# Designing a minibinder for bacterial cytidylate kinase

Target, bacterial cytidylate kinase: MNKDQKFVITIGRERGSGGRMVGKELARRFHIHYYDREILACASKELDVDEAYLSSIDERSMNFMQNVFPVAYGGSGAAFNYVTTEAELIGVQSRLICEFASSRSCVIVGRCADYLLRDNPNCIRIFLSSDMEDRIEHISEIYGVSKEDAKKKIKKMDKDREKYYRSVTGMDWADARSYDLCLNTSLMGIQKSCDLVEEAVRIFLKARGIDPQISAIQD

Starting binder: GERERERERLLNYISYIIEKVEKAIDQLKSENGSDGEYDEDIEDLEEIRDRLTKYYEKVATDEDADLKRIKEMAEELFEDFNDFLDFIEFRRRQ

Co-folded model of the target and the binder:
Amino acid sequence: MNKDQKFVITIGRERGSGGRMVGKELARRFHIHYYDREILACASKELDVDEAYLSSIDERSMNFMQNVFPVAYGGSGAAFNYVTTEAELIGVQSRLICEFASSRSCVIVGRCADYLLRDNPNCIRIFLSSDMEDRIEHISEIYGVSKEDAKKKIKKMDKDREKYYRSVTGMDWADARSYDLCLNTSLMGIQKSCDLVEEAVRIFLKARGIDPQISAIQD
Amino acid sequence: GERERERERLLNYISYIIEKVEKAIDQLKSENGSDGEYDEDIEDLEEIRDRLTKYYEKVATDEDADLKRIKEMAEELFEDFNDFLDFIEFRRRQ
């Protein structure tokens, strides 16, 4: 008697917490796919995007996305303008996320995947935070700006992400109750944070009778 | 050798990102009304574009540049660019 052996790890994160680094490392350790916004946009060519759904999005919003990500949104010659809600745009990405989660084991960073897959019994939802001082140092280095300017960027990014998440999900972005594990990566660093999350995932998978090697990428 | 192939791949990657950011900037400028609806967004994207350009120049001109570190930083800026696109699309809803 075989159970569905596919599983999904979703990673919500504060900017500067190392969420993308943790996500990539977990995908490497489990030998499973890794997805974020960029990779989902590139991979849409490999899946049939629902053309009827895309046509329901107003032309201005679609033109913006097509000009930036032409492969993901239906080719270089068509122009779409987006005027509609963010929920309609995220619906296209939502379909891709659900299709990938149904066909393979993967790690998905961001994209409200924790919300989209919240009813998937083989999904474990992770949220990563870090100390403000560490976030400031990271952003200051990336942008080459002062600590004061980095702090302003972080506050704006957090506020915008909270508004975005609420508009898509109706829920609070950093509410611990929306996740299965919340971890502050400043406490022990990125590598040891990966160790802890990996162990949590393995405990979760064992409790569900999932052998991660069955759905691991071969070769 | 291998370092020169790595350098070329990184230059192409950064150039690809810059192209995407510039297209977004151009689009926002074309949609920006007299009230400057997208002024702050354009400034944010221009800052990303300018920082990426600096990384491109460093990779192209500094034989001792830390290619792995610069690639990581460029990836971080690209992630921020994608977040800004999400935020912009959210505001268009209103």
């Amino acid at each position: 008697m075989n159970k569905d052996q596919k599983f999904v790890i979703t990673i919500g994160r504060e900017r500067g917490s190392g969420g993308r680094m943790v996500g990539k490392e977990l995908a490497r350790r489990f030998h499973i796919h890794y997805y974020d916004r960029e990779i989902l946009a590139c991979a849409s060519k490999e899946l049939d995007v629902d053309e009827a759904y895309l046509s329901s999005i107003d032309e201005r919003s679609m033109n913006f996305m097509q000009n930036v990500f032409p492969v993901a949104y239906g080719g270089s010659g068509a122009a779409f303008n987006y005027v509609t809600t963010e929920a309609e745009l995220i619906g296209v990405q939502s379909r891709l996320i659900c299709e990938f989660a149904s066909s393979r084991s993967c790690v998905i960073v961001g994209r409200c995947a924790d919300y989209l897959l919240r009813d998937n019994p083989n999904c474990i939802r992770i949220f990563l935070s870090s100390d403000m001082e560490d976030r400031i140092e990271h952003i200051s280095e990336i942008y080459g700006v002062s600590k004061e300017d980095a702090k302003k960027k972080i506050k704006k990014m957090d506020k915008d992400r909270e508004k975005y998440y609420r508009s898509v999900t109706g829920m609070d972005w950093a509410d611990a109750r929306s996740y299965d594990l919340c971890l502050n990566t400043s406490l022990m660093g990125i590598q040891k944070s990966c160790d802890l999350v990996e162990e949590a995932v393995r405990i979760f998978l064992k409790a569900r009778g999932i052998d991660p090697q069955i759905s691991a990428i071969q070769d | 050798g291998e370092r020169e192939r790595e350098r070329e791949r990184l230059l192409n990657y950064i150039s690809y990102i810059i192209e995407k950011v510039e297209k977004a900037i151009d689009q926002l400028k074309s949609e920006n009304g007299s009230d400057g609806e997208y002024d702050e967004d354009i400034e944010d994207l221009e800052e990303i574009r300018d920082r990426l350009t600096k990384y491109y120049e460093k990779v192209a001109t500094d034989e001792d540049a830390d290619l792995k570190r610069i690639k990581e930083m460029a990836e971080e800026l690209f992630e921020d660019f994608n977040d800004f696109l999400d935020f912009i699309e959210f505001r268009r809803r209103q």

Every structure and binding effect here is computed by a predictive model, not measured.

## Round 1

Binder Glu40 touches target Lys156, Glu76 pairs with target Arg15 and Arg20, and Glu79 with Arg13 and Arg20. What do E40L, E76R and E79R do together?

Predicted binding is greatly reduced, and no reliable complex emerges. The new arginines probably repel the target's, though no mutation is isolated. The starting design remains the parent, the best so far.

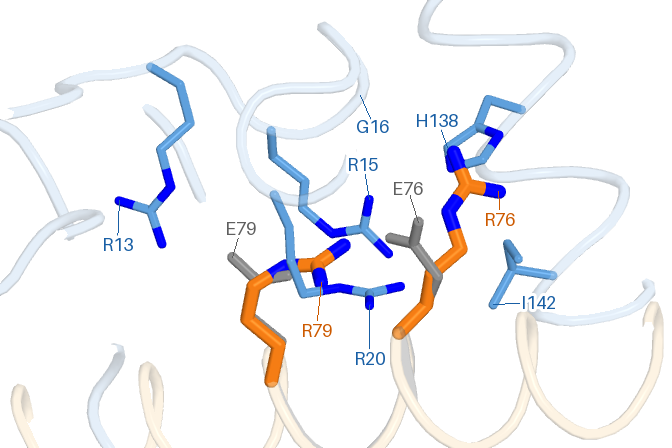
E76R and E79R overlaid on the parent's pose near Arg13, Arg15 and Arg20, with old side chains gray, new ones orange and target residues blue. These views use one predicted model apiece and draw its polar contacts as dashes; some don't hold up in repeat predictions, and the text doesn't count them.

## Round 2

Binder Ala24 has no steady contact, Glu75 pairs with target Arg20 and Lys24, and Phe90 touches Lys163 and Ser167. How does a variant with A24F, E75S and F90Y fare?

Predicted binding is essentially unchanged, so the parent stays. Phe24 finds no partner, Ser75 only grazes target Arg20, and Tyr90 meets Tyr164 and Ser167. Glu75's salt bridges appear dispensable.

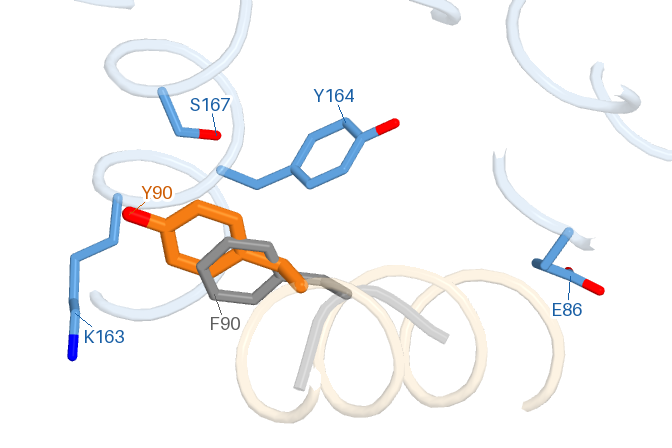
F90Y beside target Lys163, Tyr164 and Ser167.

## Round 3

Binder Tyr55 hydrogen-bonds to target Ile142's backbone, Phe78 rests on Glu38, and Asp83 pairs with Arg161. What follows from Y55D, F78K and D83N?

The predicted effect is strongly negative, leaving no credible pose, and the mutations are dropped. Losing two aromatic rings and a salt bridge could explain this, but their shares are unknown.

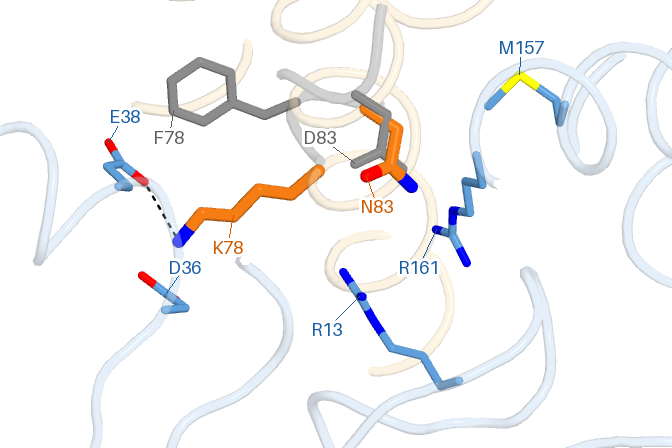
D83N and F78K near target Glu38 and Arg161.

## Round 4

Binder Glu40 touches target Lys156, Glu47 lies against Tyr143 and pairs with Lys153, and Arg69 pairs with Glu141. What happens with E40F, E47R and R69G?

This variant is predicted to bind worse and is discarded. Phe40 and Gly69 lack steady contacts, while Arg47 touches target Tyr143 and Val145 but sits near positive Lys153. Repulsion and lost salt bridges may both contribute.

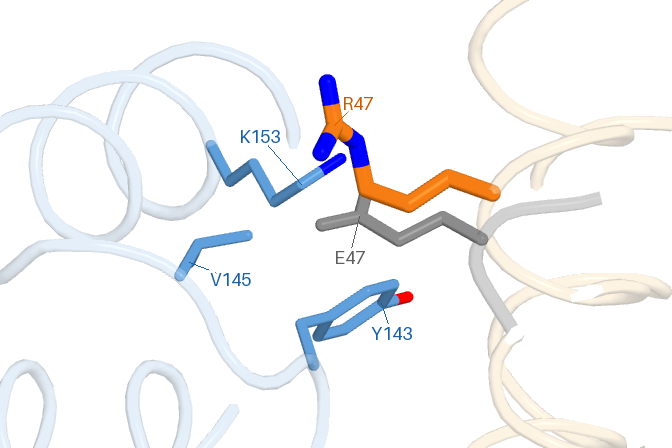
E47R near target Tyr143, Val145 and Lys153.

## Round 5

Binder Ala24 has no lasting target partner. What does A24M alone do?

The variant is about level with the parent by the score and is not adopted. Methionine, like phenylalanine earlier, makes no steady contact, suggesting this position lies outside the interface.

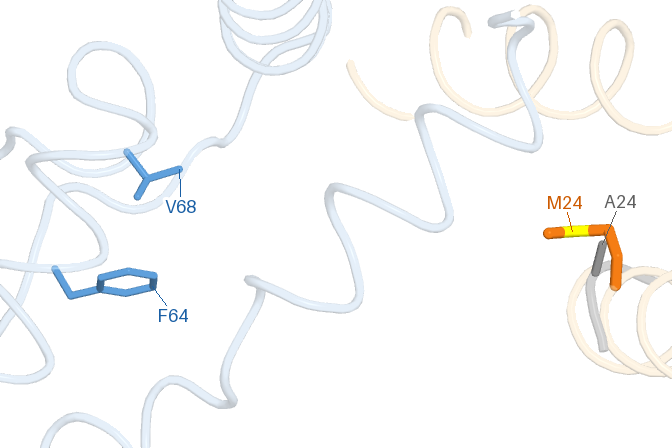
A24M with target Phe64 and Val68.

## Round 6

Binder Arg69 forms a salt bridge with target Glu141. How does R69K compare?

Predicted binding stays much the same, and the parent stands. Lysine keeps the bridge, so either positive side chain seems adequate.

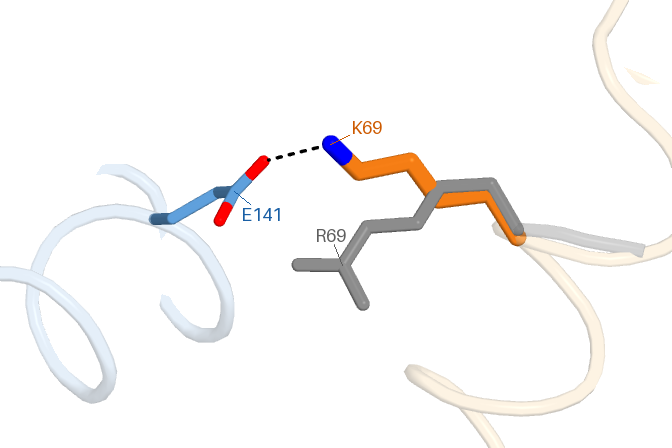
R69K beside target Glu141.

## Round 7

Binder Arg9 has no steady contact, Met73 touches target Ile142, and Asn82 hydrogen-bonds to Arg37. What do R9K, M73Y and N82F bring?

Predicted binding is improved, and this variant becomes the parent. Lys9 remains unengaged. Tyr73 keeps target Ile142 and hydrogen-bonds to Glu141, while Phe82 spreads across Arg37, Glu38, Ala41 and Glu86. The rings plausibly cover more surface, though no single mutation can be credited.

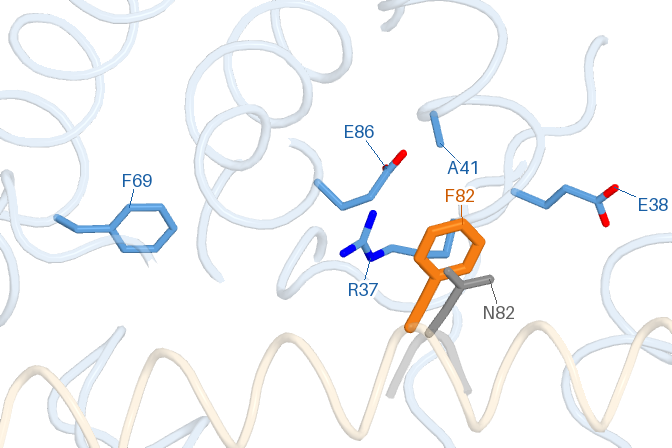
N82F among target Arg37, Glu38, Ala41 and Glu86.

## Round 8

Binder Ile48 leans on target Tyr143, Leu77 on Ile142 and Tyr143, and Phe82 on the patch around Arg37. What is the effect of I48A, L77M and F82D?

The result is a far poorer predicted binder and is rejected. Ala48 loses target Tyr143, while Met77 keeps both partners. Asp82 pairs with Arg37 but approaches negative Glu38. Lost packing and repulsion are both possible causes.

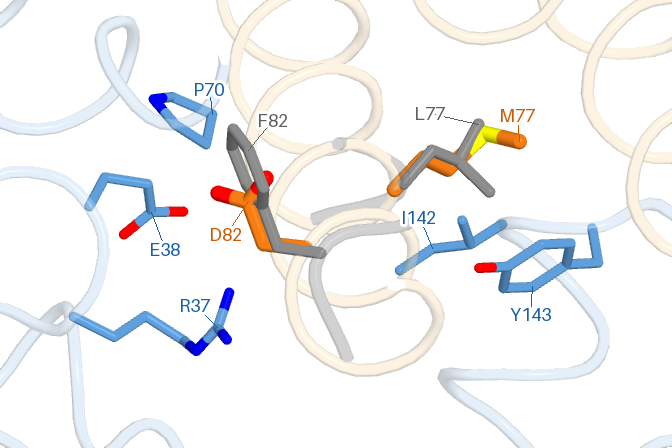
F82D and L77M near target Arg37, Glu38, Ile142 and Tyr143, with the old binder overlaid on the new pose.

## Round 9

Binder Lys20 pairs with target Glu86 but also lies near positive Lys45. What does K20R change?

The predicted effect is neutral, and lysine stays. Arginine holds no steady contact, so losing an attraction and a repulsion may roughly cancel.

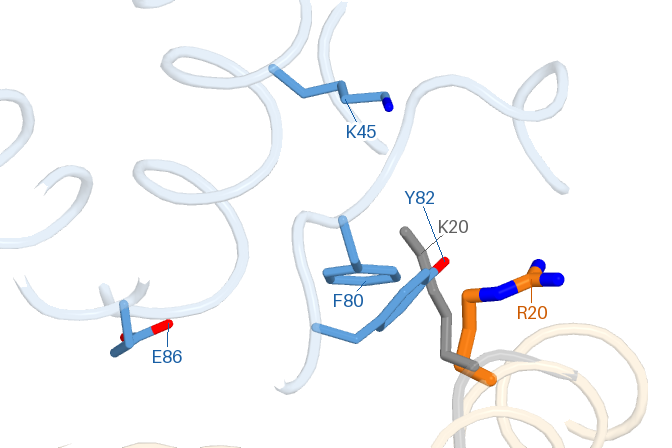
K20R near target Lys45 and Glu86.

## Round 10

Binder Glu75 bridges to target Arg20 and Lys24. What does E75A do on its own?

Predicted binding hardly moves, and the parent is retained. Alanine merely brushes target Arg20, but binder Glu72 picks up a salt bridge to it, perhaps compensating.

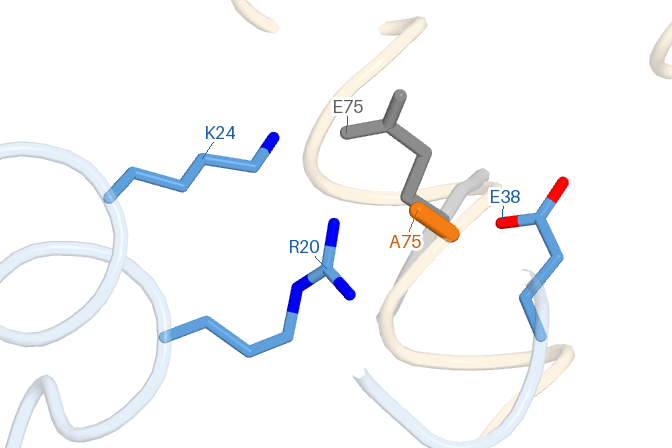
E75A near target Arg20 and Lys24.

## Round 11

Binder Ile48 sits against target Tyr143. How does I48V, one carbon smaller, perform?

It is predicted to bind far worse, so isoleucine stays. Valine makes no steady contact, and the binder docks differently. Alanine also lost this contact in round 8, suggesting that isoleucine's reach helps anchor the pose.

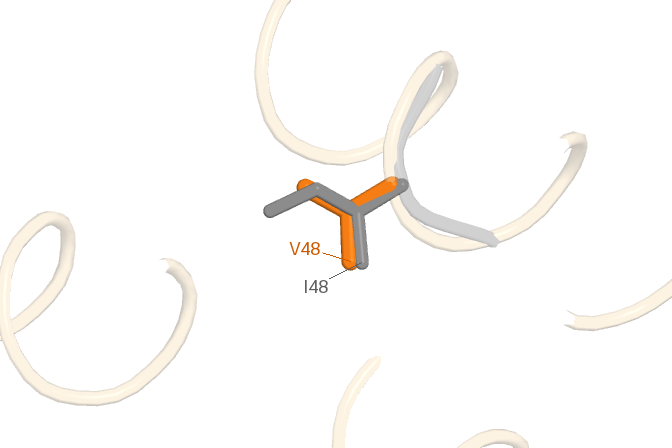
I48V with the old binder overlaid on the new pose and no target residue close enough to draw.

## Round 12

Binder Asp86 pairs with target Arg37 and Arg111 and touches Tyr164. What comes of D86Y?

The variant is inferior by the score and is set aside. Tyrosine contacts target Arg37, Leu89 and Arg111 and hydrogen-bonds to Gln93, but this apparently cannot replace a negative charge between two arginines.

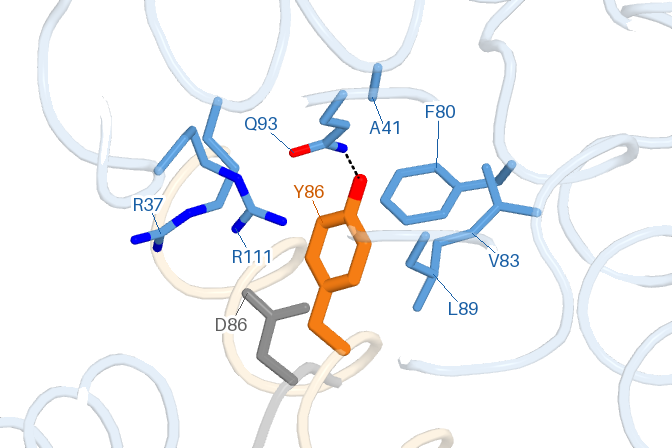
D86Y among target Arg37, Leu89, Gln93 and Arg111.

## Round 13

Binder Glu76 pairs with target Arg15, hydrogen-bonds to His138 and touches Ile142. What is predicted for E76K?

Predicted binding is sharply reduced, with no dependable pose, and glutamate stays. Lysine probably turns attraction to target Arg15 into repulsion, consistent with round 1's arginine here.

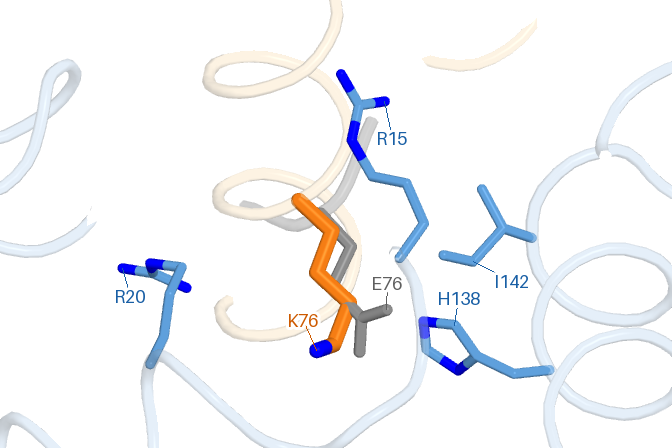
E76K near target Arg15, His138 and Ile142.

## Round 14

Binder Phe87 lies against target Asp160, Arg161 and Tyr164. Where does F87M lead?

It yields a better predicted binder, the new parent. Methionine touches target Asp160 and Lys163. As the pose shifts, binder Asn12 and Tyr13 reach target Ser56, and binder Tyr16 hydrogen-bonds to target Asp48's backbone. Removing the bulky phenyl ring may let the first helix settle against the target.

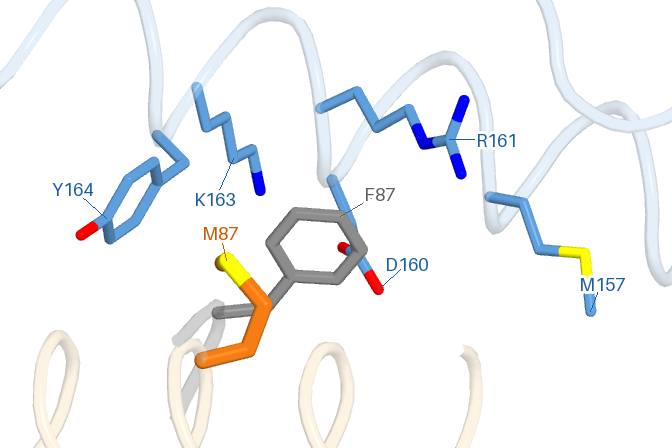
F87M near target Asp160, Arg161, Lys163 and Tyr164.

## Round 15

Binder Arg93 skims target Glu86, Glu88 and Ile90. What does the charge reversal R93E do?

Predicted binding is effectively unchanged, so the parent holds. Glutamate only grazes target Glu86 and Ala87, probably too lightly for charge to matter.

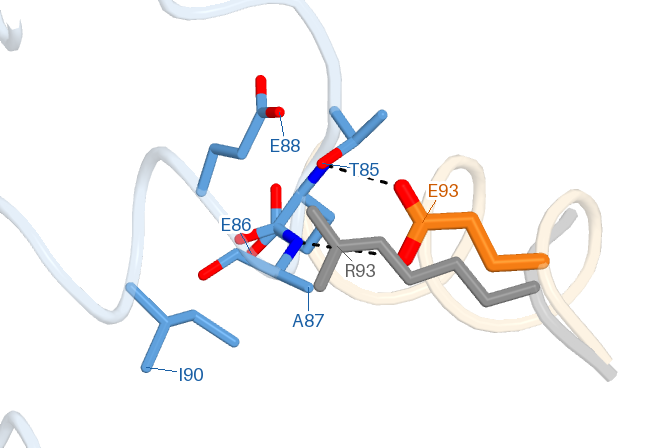
R93E near target Glu86, Ala87, Glu88 and Ile90.

## Round 16

Binder Met87 contacts target Asp160 and Lys163. How does M87H compare?

The two are comparable by the score, and methionine stays. Histidine touches only target Asp160. Both residues are smaller than phenylalanine, so size may matter more here than particular contacts.

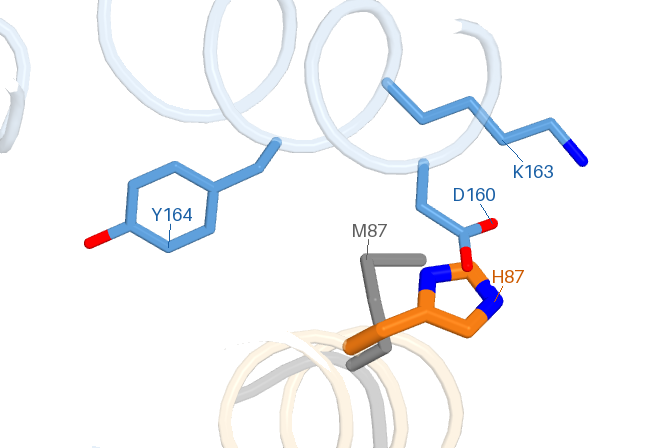
M87H near target Asp160 and Lys163.

## Round 17

Binder Asp44 pairs with target Lys156, Tyr73 engages Glu141 and Ile142, and Glu75 pairs with Arg20 and Lys24. What do D44Y, Y73I and E75Q produce?

The predicted effect is negative, and the parent is kept. Tyr44 moves to target Tyr143, Ile73 retains only Ile142, and Gln75 hydrogen-bonds to Arg20 and Lys24. Round 14's added contacts disappear. Since position 75 tolerated serine and alanine, the other two mutations are likelier causes.

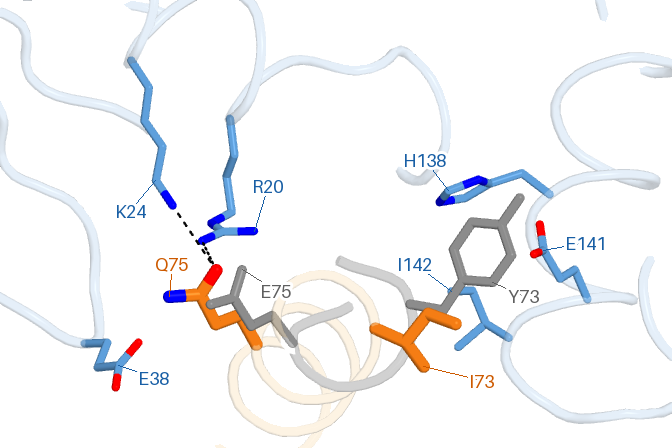
E75Q and Y73I near target Arg20, Lys24, Glu141 and Ile142.

## What the predictions favor

The best design comes from round 14, carries R9K, M73Y, N82F and F87M, and is predicted to bind far better than the starting binder.

Final binder: GEREREREKLLNYISYIIEKVEKAIDQLKSENGSDGEYDEDIEDLEEIRDRLTKYYEKVATDEDADLKRIKEYAEELFEDFFDFLDMIEFRRRQ

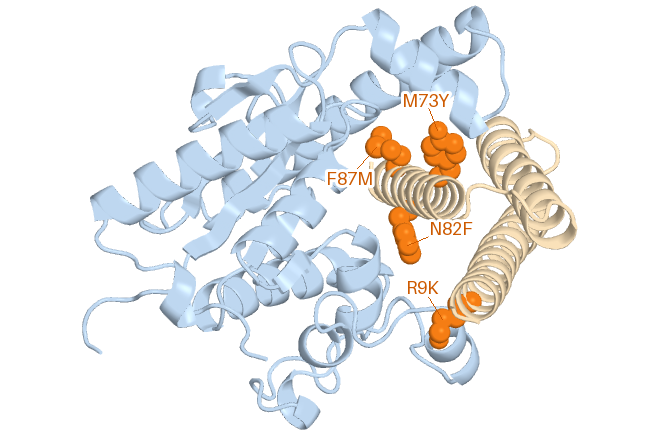
The final complex, with target pale blue, binder pale orange and side chains differing from the start as orange spheres.

The predictions favor acidic binder residues facing the target's arginines. Single mutations support Glu76 against Arg15 and Asp86 against Arg37 and Arg111. Glu79 and Asp83, like the other acids Asp44 and Glu47, also form salt bridges but were changed only in combinations.

Around target Ile142 and Tyr143, the modelled interface relies on hydrophobic packing from binder Ile48 and Leu77, with backbone hydrogen bonds from Arg51 and Tyr55. Aromatic residues at binder positions 73 and 82 look favorable, although they arrived together. Position 87 favors methionine or histidine over phenylalanine, while positions 24, 75 and 93 tolerate the changes tried, and 69 accepts arginine or lysine.

Above all, the predictions argue against putting positive charge beside the target's arginines, trading Asp86's charge for bulk, or shortening Ile48.